Reading a minibinder interface on ribosomal protein uL11

The target is a diatom (Bacillariophyta) protein containing the C-terminal domain of large ribosomal subunit protein uL11.

Target sequence: MTPSASSLVMKALNEPVRDRKKEKNIVHNGNITLDQVIDIARQMRERSMAKELSGTVKEILGTANSIGCTVNGENPRDVQSAIDDGEVEIPDE

The starting design is a three-helix minibinder of 71 residues: DEAIELARRLMRAIRSAPNEEARRLAREAIRILQRLKRRASEREARTIQIFIAFFEAWLETIEEELEAENQ

The predicted pose of the binder on its target:
């Protein structure tokens, strides 16, 4: 009688939106920090043959843009531009 | 294609849910994506791994909020 994972997800998608205890902000509205992106890039680089960490970071930013996730509350494309312009520096490791 | 749409649906569901439900949905999303990764090509698996990492990051945030609520 255990529902499948797909059923649970479909139920959640169909439920009315409920306000959380703190209604003023959406804490989990698909936003992550650049530090989290860098940590993700490090984990993926250890298992992959990525050449540069900044390249991996930009790939992750592109994926975030595809699903509508913001980074540091900004559009991931703007973060990518900041990296390309040298305004944001990504560690080598 | 289907992985991206699934990830969007899962993110939307987690975003709308109370923290207890959001935690469970995030865990389920990770399990679902890990199964899809096993069937995927190398290229698709890399994209799916990025989605898994996003849900893991959100799960960590959700768990921190649940800890704060118990204070």
């Amino acid at each position: 009688m255990t529902p499948s994972a797909s059923s649970l997800v479909m139920k959640a998608l169909n439920e009315p939106v409920r306000d959380r205890k703190k209604e003023k902000n959406i804490v989990h509205n698909g936003n992550i920090t650049l530090d989290q992106v860098i940590d993700i890039a490090r984990q993926m680089r250890e298992r992959s043959m990525a050449k540069e960490l900044s390249g991996t970071v930009k790939e992750i930013l592109g994926t975030a843009n595809s699903i509508g996730c913001t980074v540091n509350g900004e559009n991931p494309r703007d973060v990518q531009s900041a990296i390309d312009d040298g305004e944001v520096e990504i560690p080598d490791e | 294609d289907e992985a991206i749409e699934l990830a969007r649906r899962l993110m939307r569901a987690i975003r709308s849910a109370p923290n207890e439900e959001a935690r469970r949905l995030a865990r389920e999303a990770i399990r679902i994506l890990q199964r899809l990764k096993r069937r995927a090509s190398e290229r698709e698996a890399r994209t799916i791994q990025i989605f898994i990492a996003f849900f893991e990051a959100w799960l960590e945030t959700i768990e921190e909020e649940l800890e704060a609520e118990n204070q």

The site takes in the target's first helix around Val9 and Ala12, the loop from His28 to Ile32, and a helical face bearing Ile40, Met44, Glu59, Ile60, Thr63, Ala64 and Ile67. All structures and binding effects here are computed, with nothing measured in a lab. Each step makes replacements in the running best binder, initially the starting design.

Step 1 changes phenylalanine 51 to tyrosine and glutamate 69 to glutamine, both in helix 3. Phe51 rests against target Thr63 and Ile67, while Glu69 has no stable partner. With this pair, the binder likely ranks alongside the running best, which stays. The variant cannot be placed reliably on the target, so this says little about the added hydroxyl.

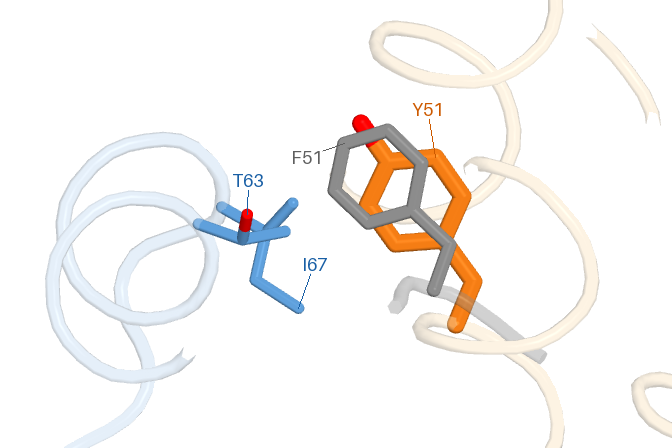
Phenylalanine 51 to tyrosine beside target Thr63 and Ile67, with the old side chain gray, the new one orange and target residues blue. These views use one predicted model apiece and draw its polar contacts as dashes; a bond that most other predictions lack is treated as absent in the text.

Step 2 changes phenylalanine 54 to tyrosine. This helix 3 ring sits among target Ile32, Ile40, Ile60, Thr63, Ala64 and Ile67. The predicted binding outcome is a wash, and Phe54 stays. Tyrosine keeps those neighbors and hydrogen bonds to the backbone of target Ile60 and Ala64, perhaps just repaying the cost of burying its hydroxyl.

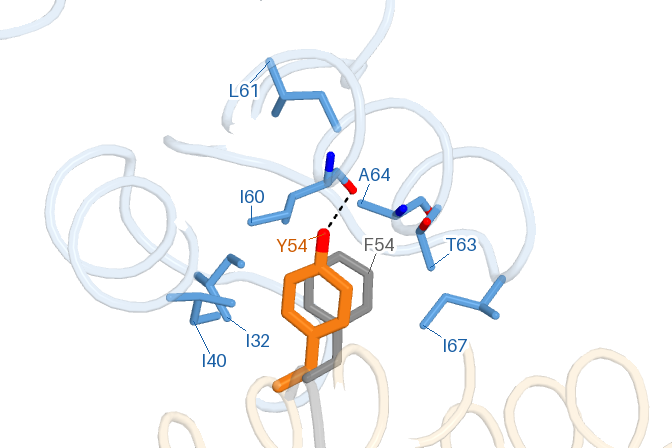
Phenylalanine 54 to tyrosine among target Ile32, Ile40, Ile60, Thr63, Ala64 and Ile67.

Step 3 changes arginine 15 to threonine and phenylalanine 54 to glutamate. Arg15, in helix 1, lies against target Asn29, and Phe54 fills the hydrophobic pocket just described. The variant should bind less tightly than the running best and is dropped. No dependable pose emerges. Burying a carboxylate among isoleucines is the likelier problem, though Thr15 may contribute.

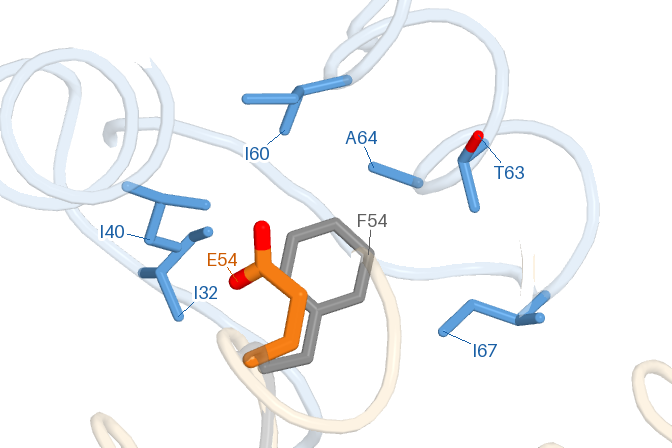
Phenylalanine 54 to glutamate, overlaid on the earlier pose near target Ile40, Ile60 and Ile67.

Step 4 changes alanine 53 to proline, where the alanine touches target Ile40. With proline, the binder likely ranks below the running best, so Ala53 stays. The modelled complex is uncertain. Proline lacks the amide hydrogen a helix needs and probably distorts helix 3 right beside Phe54.

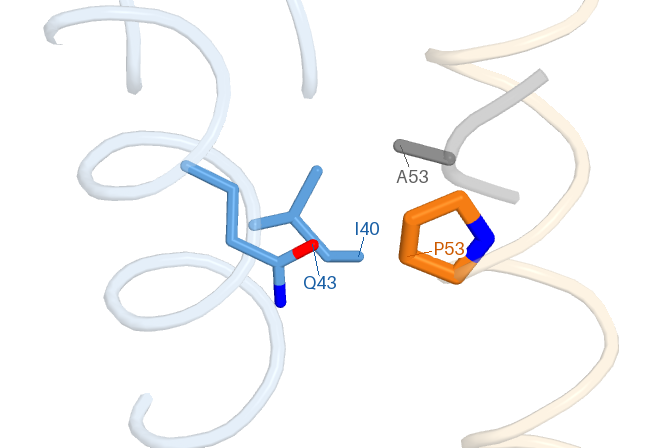
Alanine 53 to proline near target Ile40 and Gln43.

Step 5 changes arginine 46 to leucine, phenylalanine 54 to lysine and glutamate 65 to aspartate. Arg46 touches target Met44 and forms a salt bridge with target Glu59, Phe54 occupies the pocket, and Glu65 meets target Val27. The computed result for binding is a loss, and the set is discarded. There is no trustworthy pose to inspect, but a charge in the pocket and the removed salt bridge are both plausible causes.

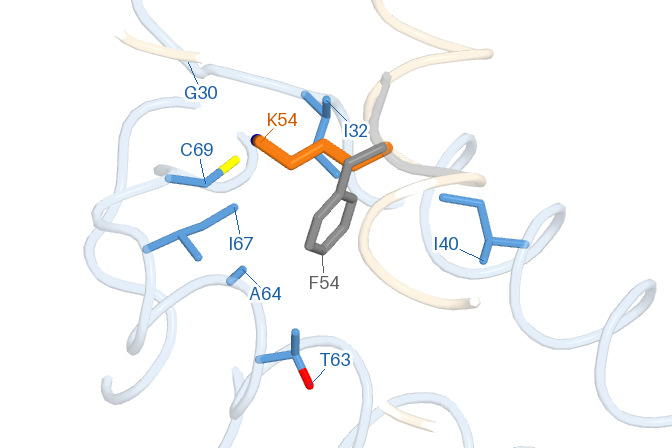
Phenylalanine 54 to lysine, overlaid on the earlier pose near target Ile32, Ile40, Ala64 and Ile67.

Step 6 changes phenylalanine 51 to methionine, at the spot facing target Thr63 and Ile67. This variant is predicted to bind far more tightly and becomes the running best. Met51 keeps the same partners, while in helix 1 binder Ile4 now reaches target Ser66 and binder Leu6 reaches target Ala5 and Val9. A flexible chain may fit here better than a rigid ring, letting the neighboring helix settle onto the target.

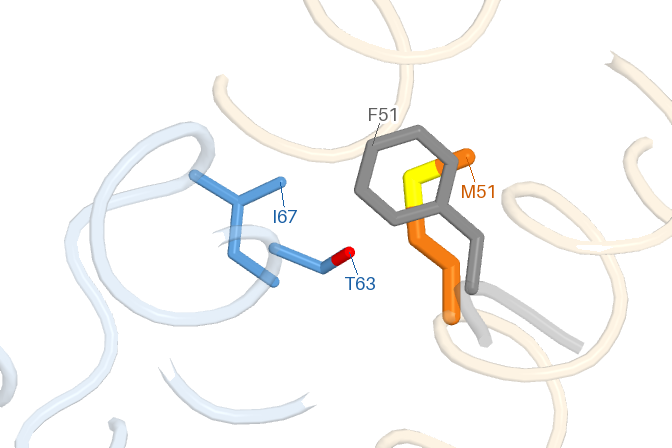
Phenylalanine 51 to methionine beside target Thr63 and Ile67.

Step 7 changes leucine 6 to phenylalanine, arginine 35 to serine and alanine 57 to glycine. Leu6 contacts target Ala5 and Val9, Arg35 in helix 2 leans on target Leu8, and Ala57 grazes target Ile32 and Gln36. With these three, the binder likely falls below the running best, so none is kept. Phe6 and Ser35 find no lasting partners, Gly57 only brushes target Gln36, and binder Arg24 loses target Ala12 and Glu15. The hold on the target's first helix seems to loosen, and glycine may also destabilize helix 3.

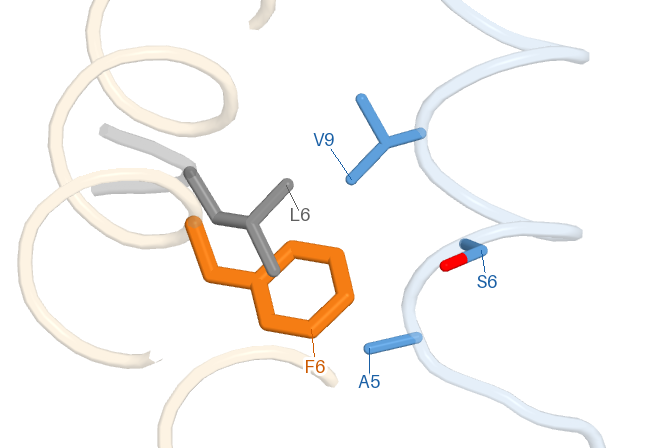
Leucine 6 to phenylalanine near target Ala5, Ser6 and Val9.

Step 8 changes isoleucine 50 to methionine. Ile50, in helix 3, nestles among target Met44, Glu59, Ile60 and Thr63. Against the running best, the expected binding outcome is a loss, and Ile50 stays. Methionine touches the same residues, though binder Glu28 slips off target Ala12. These contacts do not really explain the drop.

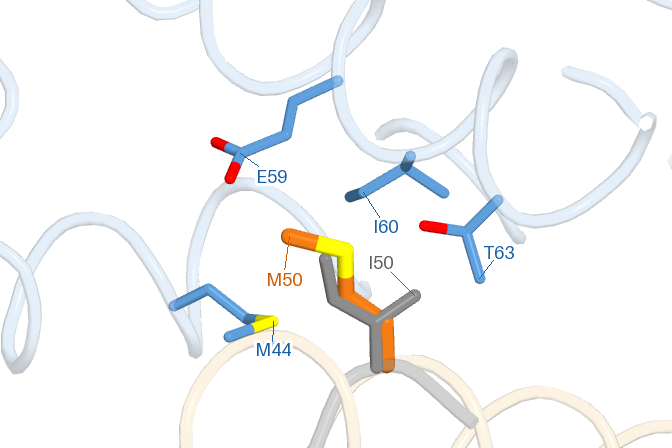
Isoleucine 50 to methionine among target Met44, Glu59, Ile60 and Thr63.

Step 9 changes alanine 53 to leucine, tryptophan 58 to methionine and threonine 61 to asparagine, all along helix 3. Ala53 touches target Ile40, Trp58 lies against target Gly30 and Cys69 and hydrogen bonds to the target's Asn31 backbone, and Thr61 skims target Gln36. The variant should bind more tightly and takes over as the running best.

Leu53 extends across target Ile40, Gln43 and Met44, and Met58 meets target His28, Gly30 and Ile32. Asn61 takes up the bond to the target's Asn31 backbone and adds one to target Gln36. Binder Arg15 also gains bonds to the backbone of target Gly30 and Gly68. Fuller hydrophobic coverage and a well-placed amide could both help, but their shares cannot be separated.

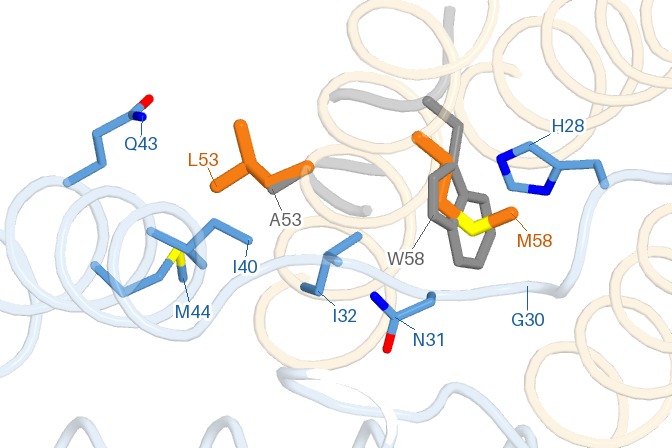
Tryptophan 58 to methionine and alanine 53 to leucine, with target His28, Gly30, Ile32, Ile40, Gln43 and Met44.

Step 10 changes alanine 17 to aspartate and glutamate 28 to glutamine. Ala17, in the loop after helix 1, makes a backbone hydrogen bond with target His28, and Glu28 in helix 2 touches target Ala12. With both, the binder likely ranks level with the running best, which is retained. Asp17 gives up that bond and only grazes target Asn29, while Gln28 still meets target Ala12, suggesting that this contact needs no charge.

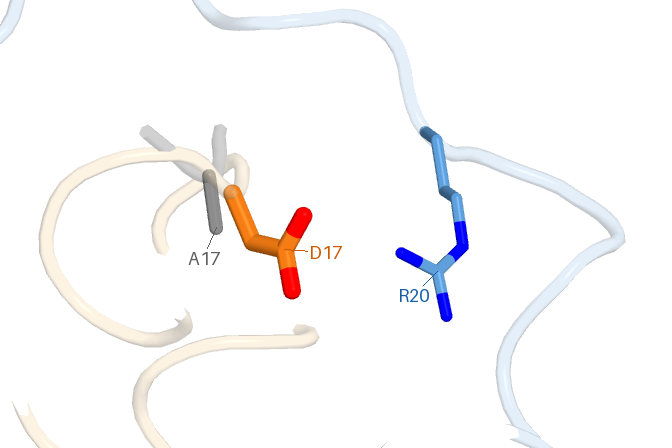
Alanine 17 to aspartate near target Arg20.

Step 11 changes arginine 46 to tryptophan. Arg46 has its salt bridge to target Glu59, and both touches target Met44 and bonds to its backbone. For predicted binding this is a wash, so Arg46 remains. Tryptophan trades the polar interactions for contact with target Met44 and Ser48. The broad ring apparently makes up for the missing salt bridge.

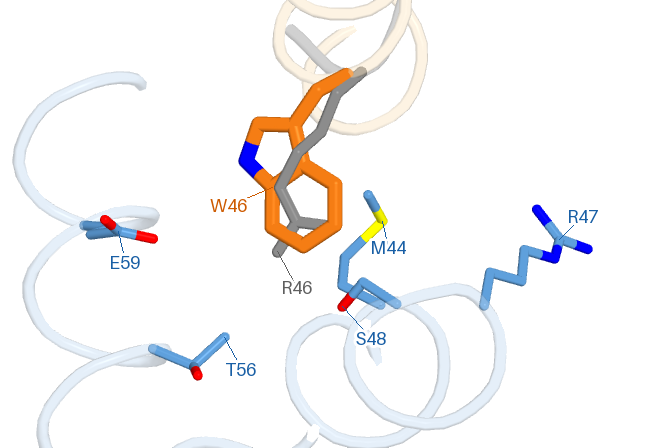
Arginine 46 to tryptophan near target Met44, Arg47, Ser48 and Glu59.

Step 12 changes proline 18 to lysine, phenylalanine 54 to glutamine and glutamate 69 to valine. Loop residue Pro18 brushes target Ile26 and Val27, Phe54 fills the pocket, and Glu69 skims target Lys24 and Ile26. The variant should bind far less tightly than the running best and is set aside. Its placement is unresolved. Since the other two positions are peripheral, suspicion falls on Gln54, whose amide suits a greasy pocket poorly even without a charge.

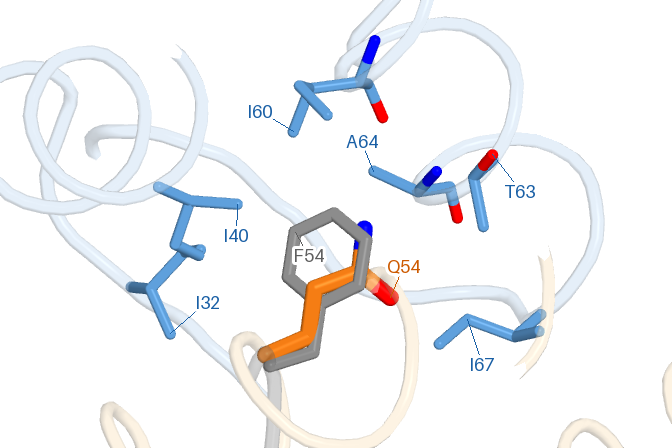
Phenylalanine 54 to glutamine, overlaid on the earlier pose near target Ile32, Ile40, Ile60 and Ile67.

Step 13 changes proline 18 to serine and phenylalanine 54 to leucine, starting from the same light loop contacts and the same pocket. With this pair, the binder likely ranks above the running best, and both are carried forward. Leu54 touches target Ile40, Thr63 and Ala64, Ser18 grazes target Glu23 and Asn29, and the backbone of binder Ile14 gains a hydrogen bond to target Asn29. The pocket seems to need hydrophobicity more than a ring, although the gain could also come from freeing the binder's loop.

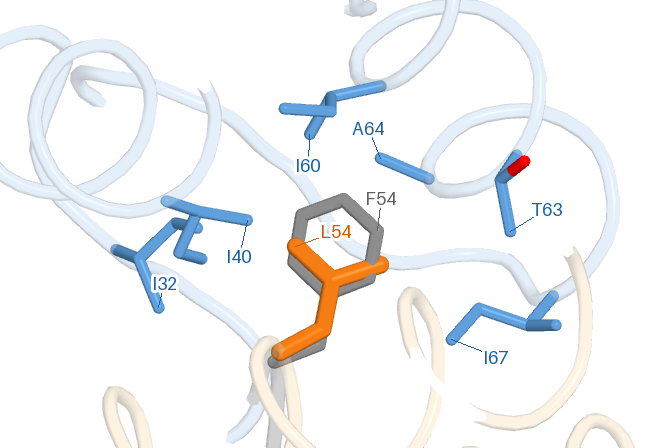
Phenylalanine 54 to leucine among target Ile32, Ile40, Ile60, Thr63, Ala64 and Ile67.

Step 14 changes methionine 11 to valine, arginine 15 to asparagine and arginine 46 to tyrosine. Met11, in helix 1, covers target Gly30, Ile67, Gly68 and Cys69. Arg15 hydrogen bonds to target Thr70 and the backbone of target Gly30 and Gly68, and Arg46 engages target Met44 and Glu59. The computed binding outcome is a gain, making this the running best.

Val11 keeps only target Ile67, while Asn15 bonds through its backbone to target His28 and also to the target's Gly30 backbone. Tyr46 lies along target Met44, Arg47 and Ser48 and hydrogen bonds to target Glu59, combining ring packing with a polar link. Binder Leu54 now reaches target Ile67, and binder Ala57 meets target Ile32. Shorter side chains may let the binder sit closer, but no replacement can be credited alone.

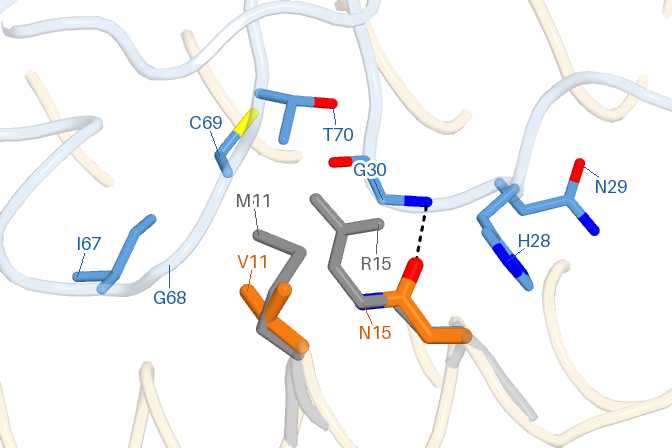
Arginine 15 to asparagine and methionine 11 to valine, with target His28, Asn29, Gly30, Ile67, Gly68 and Cys69.

Step 15 changes alanine 17 to leucine, where the alanine now lightly touches target Lys21 and Asn29. The variant should bind about as well as the running best, so Ala17 stays. Leucine merely brushes target Asn29, and in helix 1 binder Arg9 gains target Leu13 as binder Leu6 loses its contacts. Position 17 probably has too little target surface nearby to reward a larger side chain.

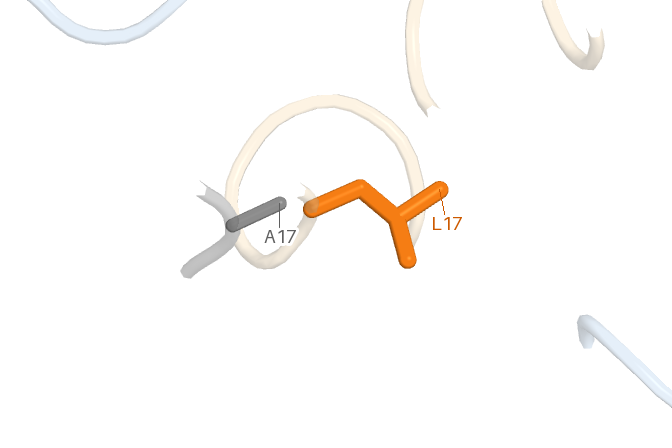
Alanine 17 to leucine, with no target residue close enough to draw.

Step 16 changes arginine 24 to lysine, threonine 47 to serine and isoleucine 50 to lysine. Arg24, in helix 2, forms a salt bridge with target Glu15 and bonds to the target's Ala12 backbone. Thr47 grazes target Thr63, and Ile50 contacts target Met44, Ile60 and Thr63. With these, the binder likely ranks alongside the running best, which stands. Lys24 shifts to target Leu8 and Ser47 has no regular partner. Lys50 keeps isoleucine's neighbors and hydrogen bonds to target Thr63, perhaps tolerated because its carbon chain can pack while its charged tip finds a polar partner.

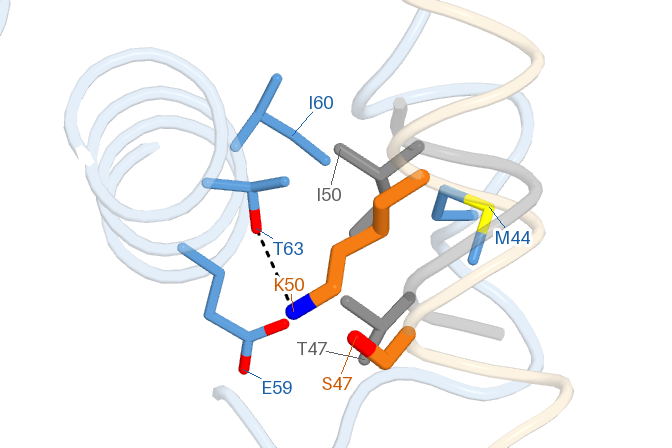
Isoleucine 50 to lysine and threonine 47 to serine, near target Met44, Glu59, Ile60 and Thr63.

The best design overall comes from step 14 and carries Val11, Asn15, Ser18, Tyr46, Met51, Leu53, Leu54, Met58 and Asn61. It is predicted to bind far better than the start, with a confidently modelled interface.

Final sequence: DEAIELARRLVRAINSASNEEARRLAREAIRILQRLKRRASEREAYTIQIMILLFEAMLENIEEELEAENQ

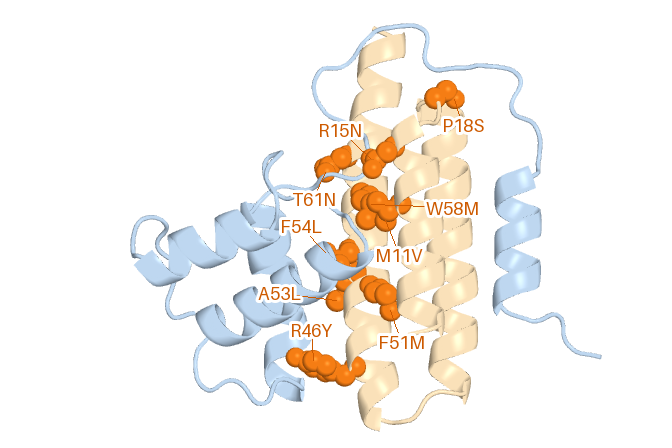
The whole final complex, with the target pale blue, the binder pale orange and side chains that differ from the start as orange spheres.

Against this target, the predictions favor a hydrophobic helix 3 laid across target Ile40, Met44, Ile60, Thr63, Ala64 and Ile67. On the binder, that means leucine or an aromatic ring at 54, methionine at 51 (the clearest single gain), and isoleucine over methionine at 50. Leucine at 53 and methionine at 58 also fit, though each arrives with other replacements.

Around that core, the favored design puts tyrosine at 46 by target Glu59, valine at 11 by target Ile67, and asparagines at 15 and 61 to hydrogen bond with the target's loop backbone. Binder Leu6, Arg24 and Ile32 hold the region of the target's first helix, while position 17 appears indifferent. The predictions argue against proline at 53, against a charge or amide at 54, and, more tentatively, against giving up contacts with the target's first helix.